Mutations in a nanobody directed at a putative sulfurtransferase

A surface made mostly of loops, with small nonpolar side chains set among acidic ones, poses a chemical problem: a binder must cover the nonpolar patches while satisfying the exposed backbone amides. Such was the site on this putative 3-mercaptopyruvate sulfurtransferase from Actinomycetes. All structures were modelled, and every effect on binding was a computational judgement of the predicted interface, not a measurement.

Target, possibly a single domain: MLDAAAAAEVARRGILLDARATERFEGRTEPIDAVAGHIPGARNAPLDEFTGADGRLLDKERLHAYFASKGVFDSAEVGAYCGSGITAARMALALRQIGVTPAVYVGSWSEWITDPDRPVATGAE

Starting nanobody: QVQLQESGGGLVQAGSSLRLACAATGSISSIFDAGWYRQAPGKQRGMVAIIQSSGNTNYADSVKGRFTISRDNAKNTVYLQMNSLKPEDTATYYCHARIGEREGPPGIYYGYWGQGTQVTVSS

The two are predicted to dock like this:
Amino acid sequence: MLDAAAAAEVARRGILLDARATERFEGRTEPIDAVAGHIPGARNAPLDEFTGADGRLLDKERLHAYFASKGVFDSAEVGAYCGSGITAARMALALRQIGVTPAVYVGSWSEWITDPDRPVATGAE
Amino acid sequence: QVQLQESGGGLVQAGSSLRLACAATGSISSIFDAGWYRQAPGKQRGMVAIIQSSGNTNYADSVKGRFTISRDNAKNTVYLQMNSLKPEDTATYYCHARIGEREGPPGIYYGYWGQGTQVTVSS
């Protein structure tokens, strides 16, 4: 499990994935939390991109290709977060299907923003 | 070097209104989110109101319906209109904003604090 400081370190040294919807990640809309945006250095991997319309995970071949495109195999350090931690558990299960065990930041975005001293990023990167 | 400067605090009687202003100056490309926080003696600093770049606002339950946060992006200024003040609103009020620096990394917003302004509400 990652706390906020450890999540920031994964974003800097490794691959930190954000499972929230892209418009929330990019800072264009935020219907749930008081602050829009994402953890600086995180990459967006929205839930609907690694699950099917029925809510089930994509098959292993498709998951592997998807997460390879996110750089997951480029680093030994992989982390995951979302809005409040639940969706990050789904991402962790998906990554385990392809041999990757991520560290999860359970506090996620809703915890990150509780400290006004933590920076925020917007846009695709 | 970015700075936040609060103004508008003071001593007022219960039921009065005050308007706080927070001006951001320096090498600023934009203000992302901004807010007001307050700290009474013996208490932790707590959120009062936040305004996002979209204009969406969030308020502490204790101030809903009495306080209004707004922003003027042309002036890089954030306001807190405080109506129907109560002795329980007595605190030091701090401005906070996440600000993009003109010569900083694009799309990254760092948090800044003002020095605080005292609001004292007498019964």
């Amino acid at each position: 499990m990652l706390d906020a400081a450890a999540a920031a370190e994964v974003a800097r040294r490794g691959i930190l994935l954000d499972a929230r919807a892209t418009e929330r990640f990019e800072g264009r809309t935020e219907p749930i939390d008081a602050v829009a945006g994402h953890i600086p250095g995180a990459r967006n991997a929205p839930l609907d991109e690694f699950t099917g319309a029925d809510g089930r995970l994509l098959d292993k071949e498709r998951l592997h290709a998807y997460f390879a495109s996110k750089g997951v195999f480029d680093s030994a350090e992989v982390g995951a977060y979302c809005g409040s931690g639940i969706t990050a558990a789904r991402m962790a299960l998906a990554l385990r299907q392809i041999g990757v065990t991520p560290a999860v930041y359970v506090g996620s975005w809703s915890e990150w923003i509780t400290d006004p001293d933590r920076p925020v990023a917007t846009g695709a990167e | 070097q970015v700075q936040l400067q609060e103004s508008g605090g003071g001593l007022v009687q219960a039921g009065s209104s005050l308007r706080l202003a927070c001006a951001a100056t320096g090498s600023i490309s934009s203000i992302f989110d901004a807010g007001w926080y307050r700290q009474a003696p013996g208490k932790q600093r707590g959120m009062v109101a936040i305004i996002q770049s979209s204009g969406n606002t969030n308020y502490a339950d204790s101030v809903k319906g009495r306080f209004t946060i707004s922003r003027d992006n042309a002036k890089n200024t954030v306001y807190l209109q405080m109506n129907s003040l109560k002795p329980e609103d007595t605190a030091t009020y701090y401005c906070h904003a996440r600000i993009g620096e003109r010569e900083g990394p694009p799309g990254i917003y760092y948090g800044y604090w003002g020095q605080g302004t005292q609001v004292t509400v007498s019964s």

Numbering was sequential along each chain. In the starting model, the nanobody's CDR1 and CDR2 lay against target A34 to A36, while its CDR3 and framework met target D115 to T122. Each mutant was built from, and compared with, the best design so far, termed the baseline.

1. Under E103S and G107Y, both in CDR3, interaction with the target was predicted to be strongly favoured. Binder position 103 made no steady contact as either residue. Binder Y107 kept the glycine's main-chain hydrogen bond to target T122 and also rested its ring on that residue. The added packing plausibly helped, although neither mutation was tested alone and several contacts elsewhere lapsed. This mutant became the baseline.

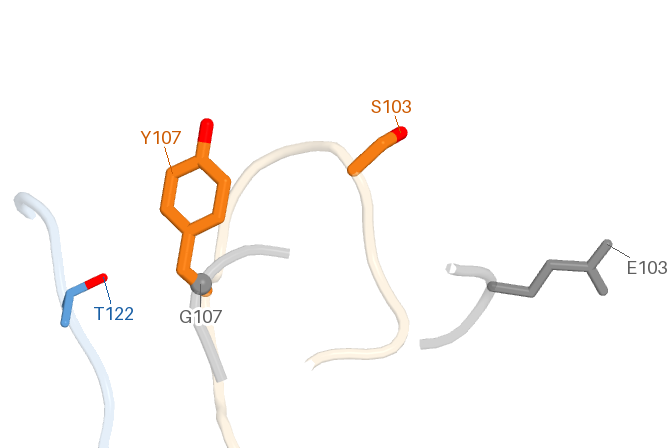
G107Y and E103S are shown with target T122, with old side chains gray, new ones orange and target residues blue. The close-ups each come from a single predicted structure, whose polar contacts are dashed; only those that persist from model to model count as bonds in the text.

2. The mutant carrying Q52L in CDR2 and I108T in CDR3 was predicted to bind more weakly than the baseline. Binder positions 52 and 108 still touched target A34 and P40, respectively, but binder Y109 came off target T122. That loss, or the altered polarity at either position, may have contributed. The baseline was retained.

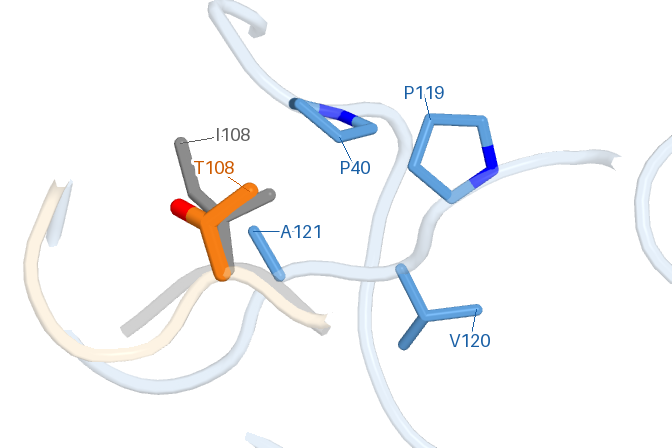
I108T is shown with target P40, P119, V120 and A121.

3. Following R98L and P105I in CDR3, modelled binding was greatly reduced. Binder L98 preserved the arginine's packing against target V120 but could not replace its hydrogen bond to the backbone of target R118. Binder I105 lost the proline's marginal contact with target E125. New contacts from binder D33 and I50 evidently did not compensate, and both mutations were dropped.

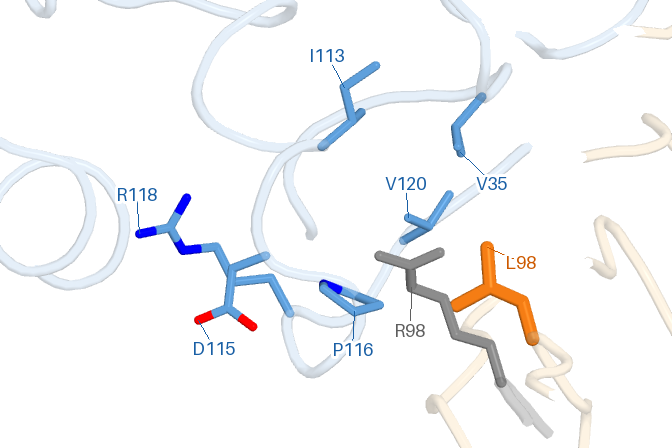
R98L is shown with target V35, P116, R118 and V120.

4. R98Y alone raised the predicted affinity relative to the baseline. Tyrosine also gave up the bond to target R118, but it reached both target V35 and V120, suggesting that a broad ring bridging the two loops was worth more. Binder D33 gained contacts with target V35 and A36, and binder I50 with target A34, as they had in the preceding mutant. R98Y was carried forward.

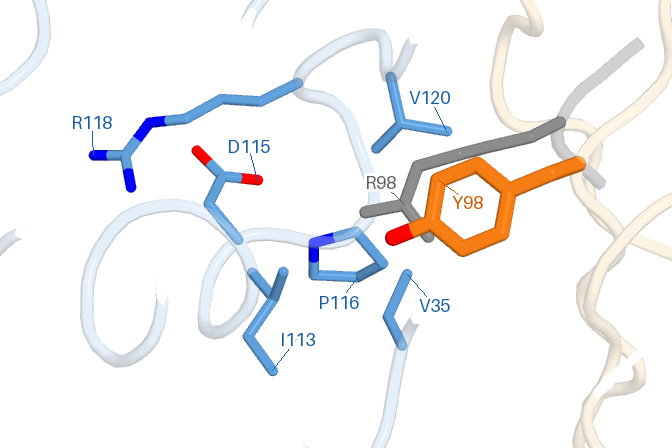
R98Y is shown with target V35, P116, R118 and V120.

5. With Q52Y, the computed hold on the target loosened sharply. Binder Q52 in this baseline hydrogen-bonded to the backbone of target E30, D33 and A34. Tyrosine lay against target A34 and V35 but made none of these bonds, and the binder's own D33 lost its contacts. This pocket appeared to suit a flexible amide better than a bulky ring. Glutamine was kept.

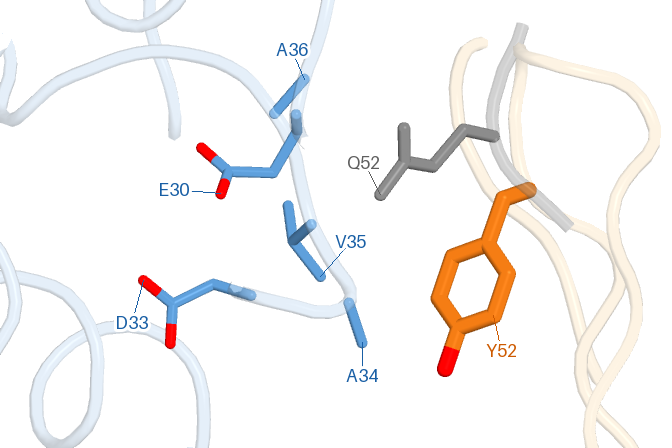
Q52Y is shown with target E30, D33, A34 and V35.

6. Under N56I in CDR2 and Y98N in CDR3, the modelled interaction was strongly disfavoured. Binder I56 could not make the asparagine's hydrogen bond to the backbone of target E30. Binder N98 left target V35 and only grazed target V120, probably being too short and polar to bridge them. Either loss could have mattered, and the baseline stood.

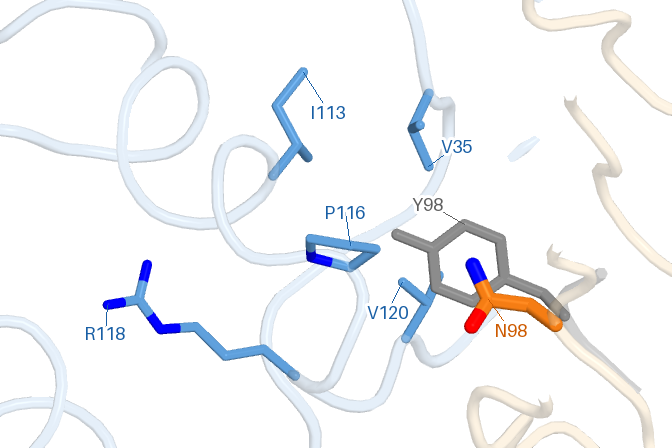
Y98N is shown with target V35, P116, R118 and V120.

7. Against the baseline, the mutant combining F32L in CDR1 with Y98F and Y107N in CDR3 was predicted to be much weaker. Binder L32 retained target T122 but lost target A36 and V120. Binder F98 still spanned target V35 and V120, and binder N107 added a bond to the backbone of target T122. The contacts did not single out a cause, and none of the mutations was kept.

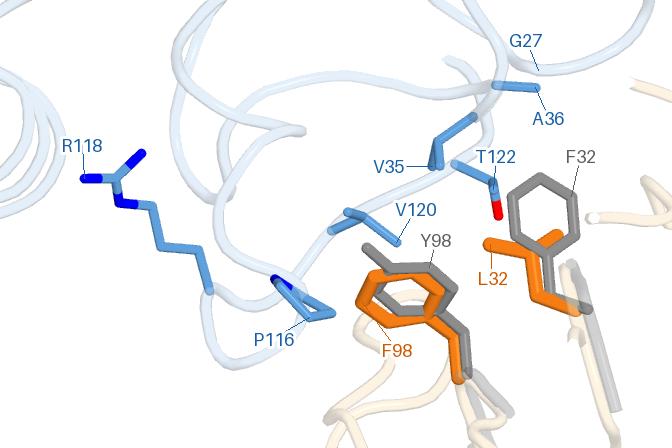
Y98F and F32L are shown with target V35, A36, V120 and T122.

8. Following F32N and D33A in CDR1 and G100Q in CDR3, predicted binding was enhanced. Binder N32 exchanged the ring's packing on target A36, V120 and T122 for a hydrogen bond to the backbone of target A36, previously supplied by binder D33. Binder A33 still touched target V35, while binder position 100 remained without steady contact. Removing a carboxylate near an acidic surface may have helped, but no mutation was isolated. All three entered the baseline.

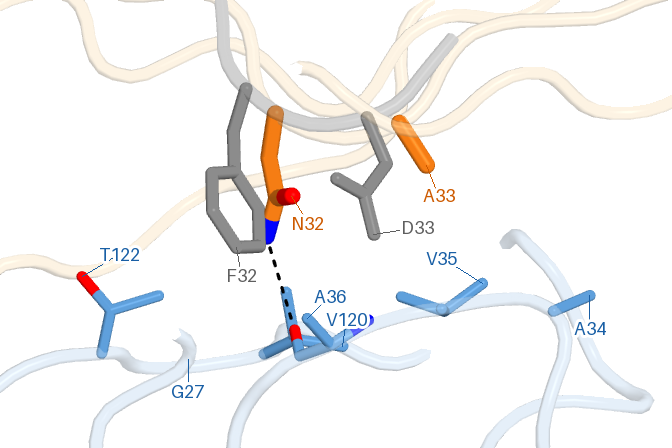
F32N and D33A are shown with target V35, A36, V120 and T122.

9. Together, N32V, N56R and Y107S lowered the expected affinity far below the baseline. Binder V32 lost the bond to target A36, and binder S107 kept its main-chain bond to target T122 without the ring's packing. Binder R56 gained bonds to the backbone of target E30 and P31, but binder A33 and Y98 both left target V35. The losses apparently outweighed the gains, and the mutant was discarded.

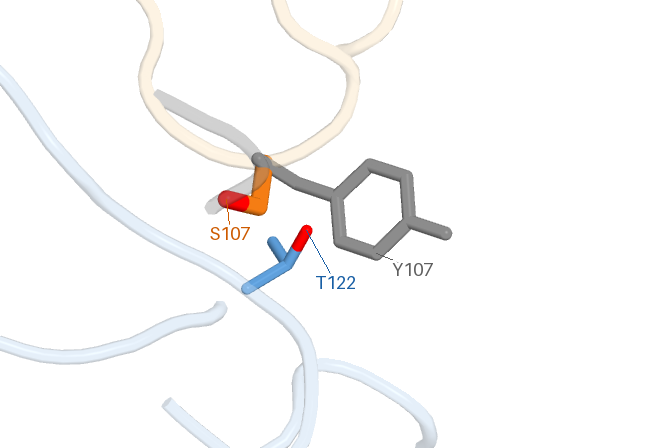
Y107S is shown with target T122.

10. With N32D and A33R in CDR1, the predicted hold loosened markedly. Aspartate resembles asparagine in shape but lacks its hydrogen-bond donor, and binder D32 no longer bonded to target A36. Binder R33 still touched target V35, yet its bulk may have disturbed CDR2, where binder I50 lost target A34 and binder Q52 lost target E30. The baseline was unchanged.

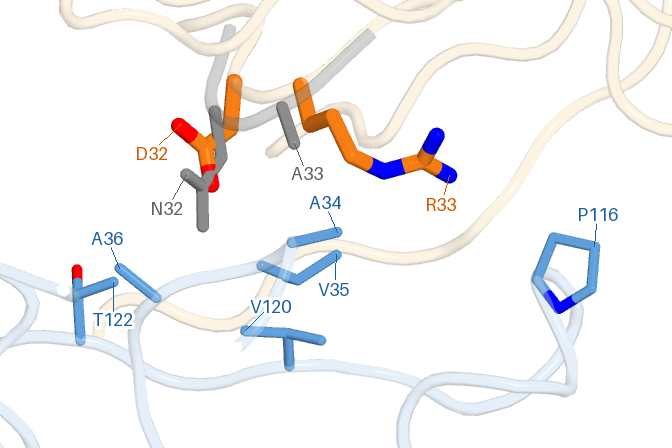
A33R and N32D are shown with target A34, V35 and A36.

11. Under N32M, I108R and Y109R, the predicted interaction was strongly disfavoured, and the binder could not be placed reliably. In the baseline, binder N32 bonded to target A36, binder I108 brushed target P40 and P119 to A121, and binder Y109 covered target V120 and T122. Two adjacent positive charges may have suited this largely nonpolar patch poorly, though no new contacts could be read. The mutant was set aside.

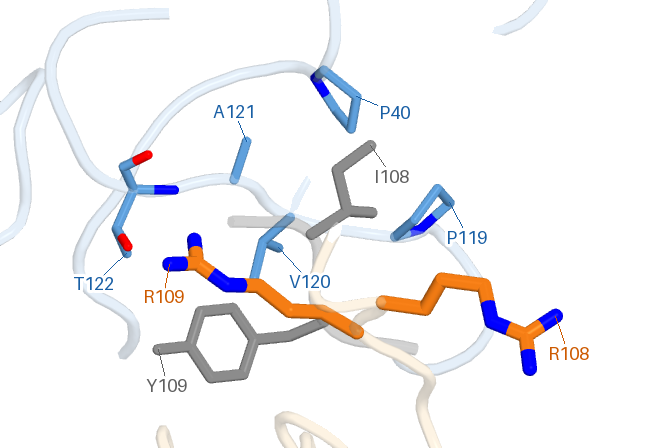
Y109R and I108R are overlaid on the baseline pose beside target P40, P119, V120 and T122.

12. The CDR3 mutant Y109I was computed to bind more weakly than the baseline. Isoleucine preserved the main-chain bond to target V120 but lost the ring's packing on target V120 and T122, and binder N32 released target A36. Nonpolar character alone thus seemed insufficient without the tyrosine's reach. Tyrosine was retained.

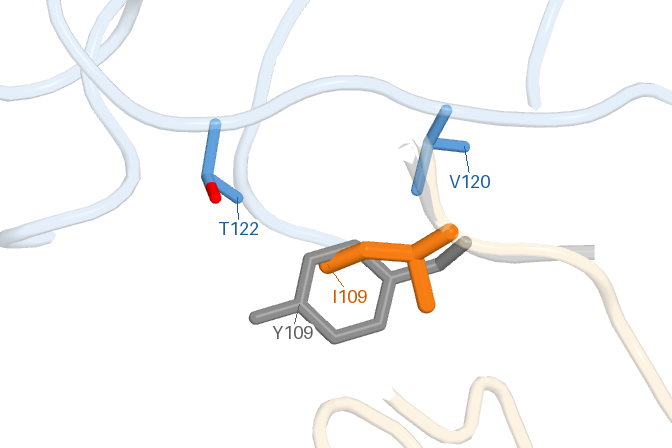
Y109I is shown with target V120 and T122.

13. Following H96E and P106F in CDR3, predicted binding was greatly reduced, and no trustworthy complex emerged. Binder H96 had rested on target P116 and bonded to its backbone, whereas binder P106 had only skimmed target E125. Glutamate could not ordinarily donate that bond and would approach target D117, making it the likelier, though unproven, cause. Neither mutation was adopted.

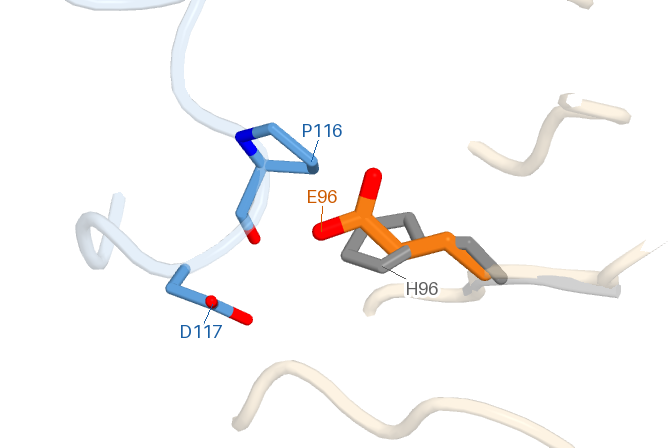
H96E is overlaid on the baseline pose beside target P116 and D117.

14. Y110L in CDR3 neither clearly raised nor lowered the predicted affinity. The tyrosine's packing against target P119 dwindled to a slight touch with leucine, while binder I108 settled onto target A121. The ring was either dispensable or compensated for, and the baseline stood.

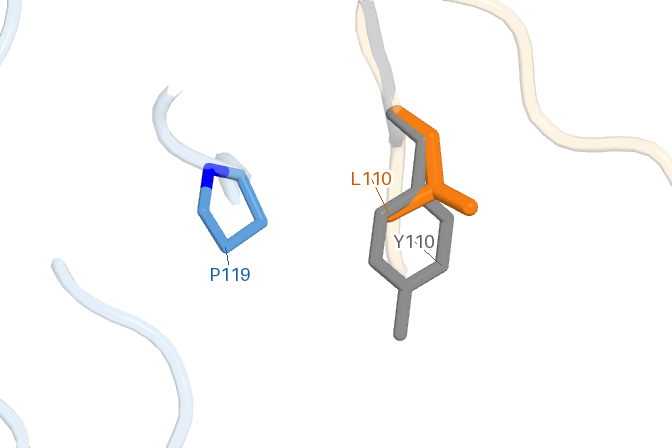
Y110L is shown with target P119.

15. With I50V in CDR2 and G111L in CDR3, the modelled hold loosened drastically, leaving the binding position uncertain. Binder I50 had lain against target A34, and binder G111 had just reached target P116. Valine might have left a gap, or leucine might have crowded the proline, but these possibilities were not separated. Both mutations were dropped.

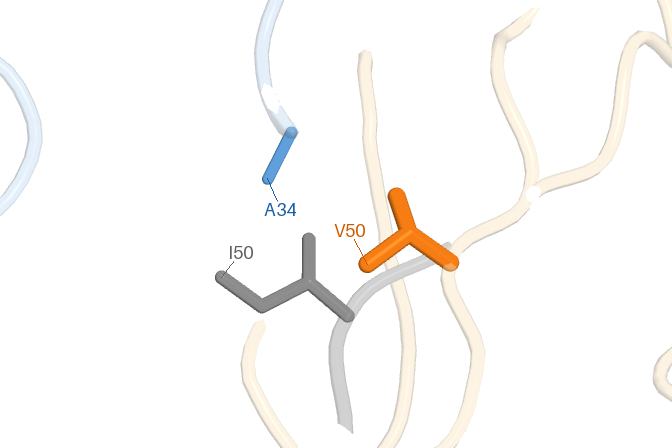
I50V is shown with target A34.

16. Under P105T in CDR3, the predicted interaction was essentially unaffected. Both proline and threonine made only glancing contact with target E125, consistent with a peripheral position. The baseline was kept.

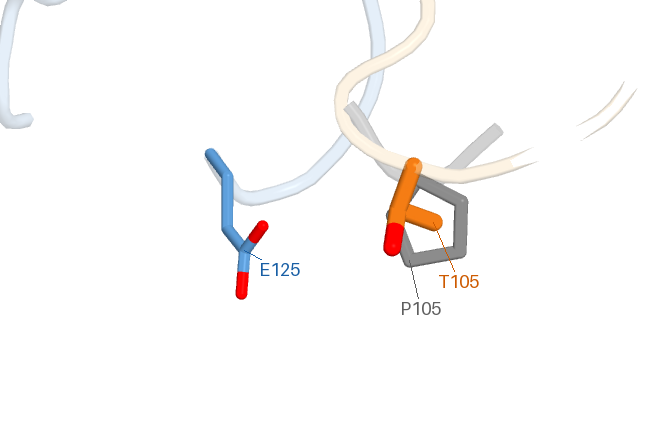
P105T is shown with target E125.

The best design was mutant 8, carrying F32N, D33A, R98Y, G100Q, E103S and G107Y. It had a confidently modelled interface and was predicted to bind far better than the starting nanobody.

Final nanobody: QVQLQESGGGLVQAGSSLRLACAATGSISSINAAGWYRQAPGKQRGMVAIIQSSGNTNYADSVKGRFTISRDNAKNTVYLQMNSLKPEDTATYYCHAYIQERSGPPYIYYGYWGQGTQVTVSS

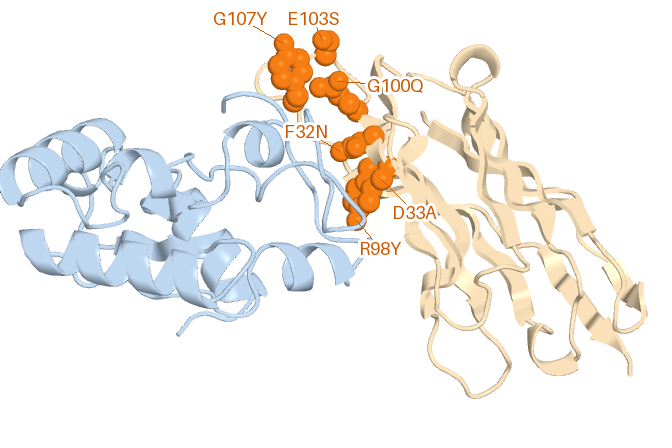
The final complex is shown with the target pale blue, the binder pale orange and side chains differing from the start as orange spheres.

Overall, the predictions favoured aromatic cover for the target's small side chains and neutral hydrogen-bond donors for its backbone. Single mutations gave the clearest support, for binder Y98 bridging target V35 and V120, binder Y109 covering target V120 and T122, and binder Q52 bonding to the backbone of target E30 and D33. Combined mutations suggested, less firmly, an amide at binder position 32 for target A36, a small neighbour at 33, a ring at 107 for target T122, and retention of binder I50, H96 and G111. Framework Y37 and W113 of the binder also enclosed target P116 but were never varied.

Binder positions 105 and 110 each tolerated a substitution. The predictions argued against a ring at binder position 52 or a shorter aliphatic residue at 109 and, more tentatively, against acids at 32 and 96 or arginines at 33, 108 and 109.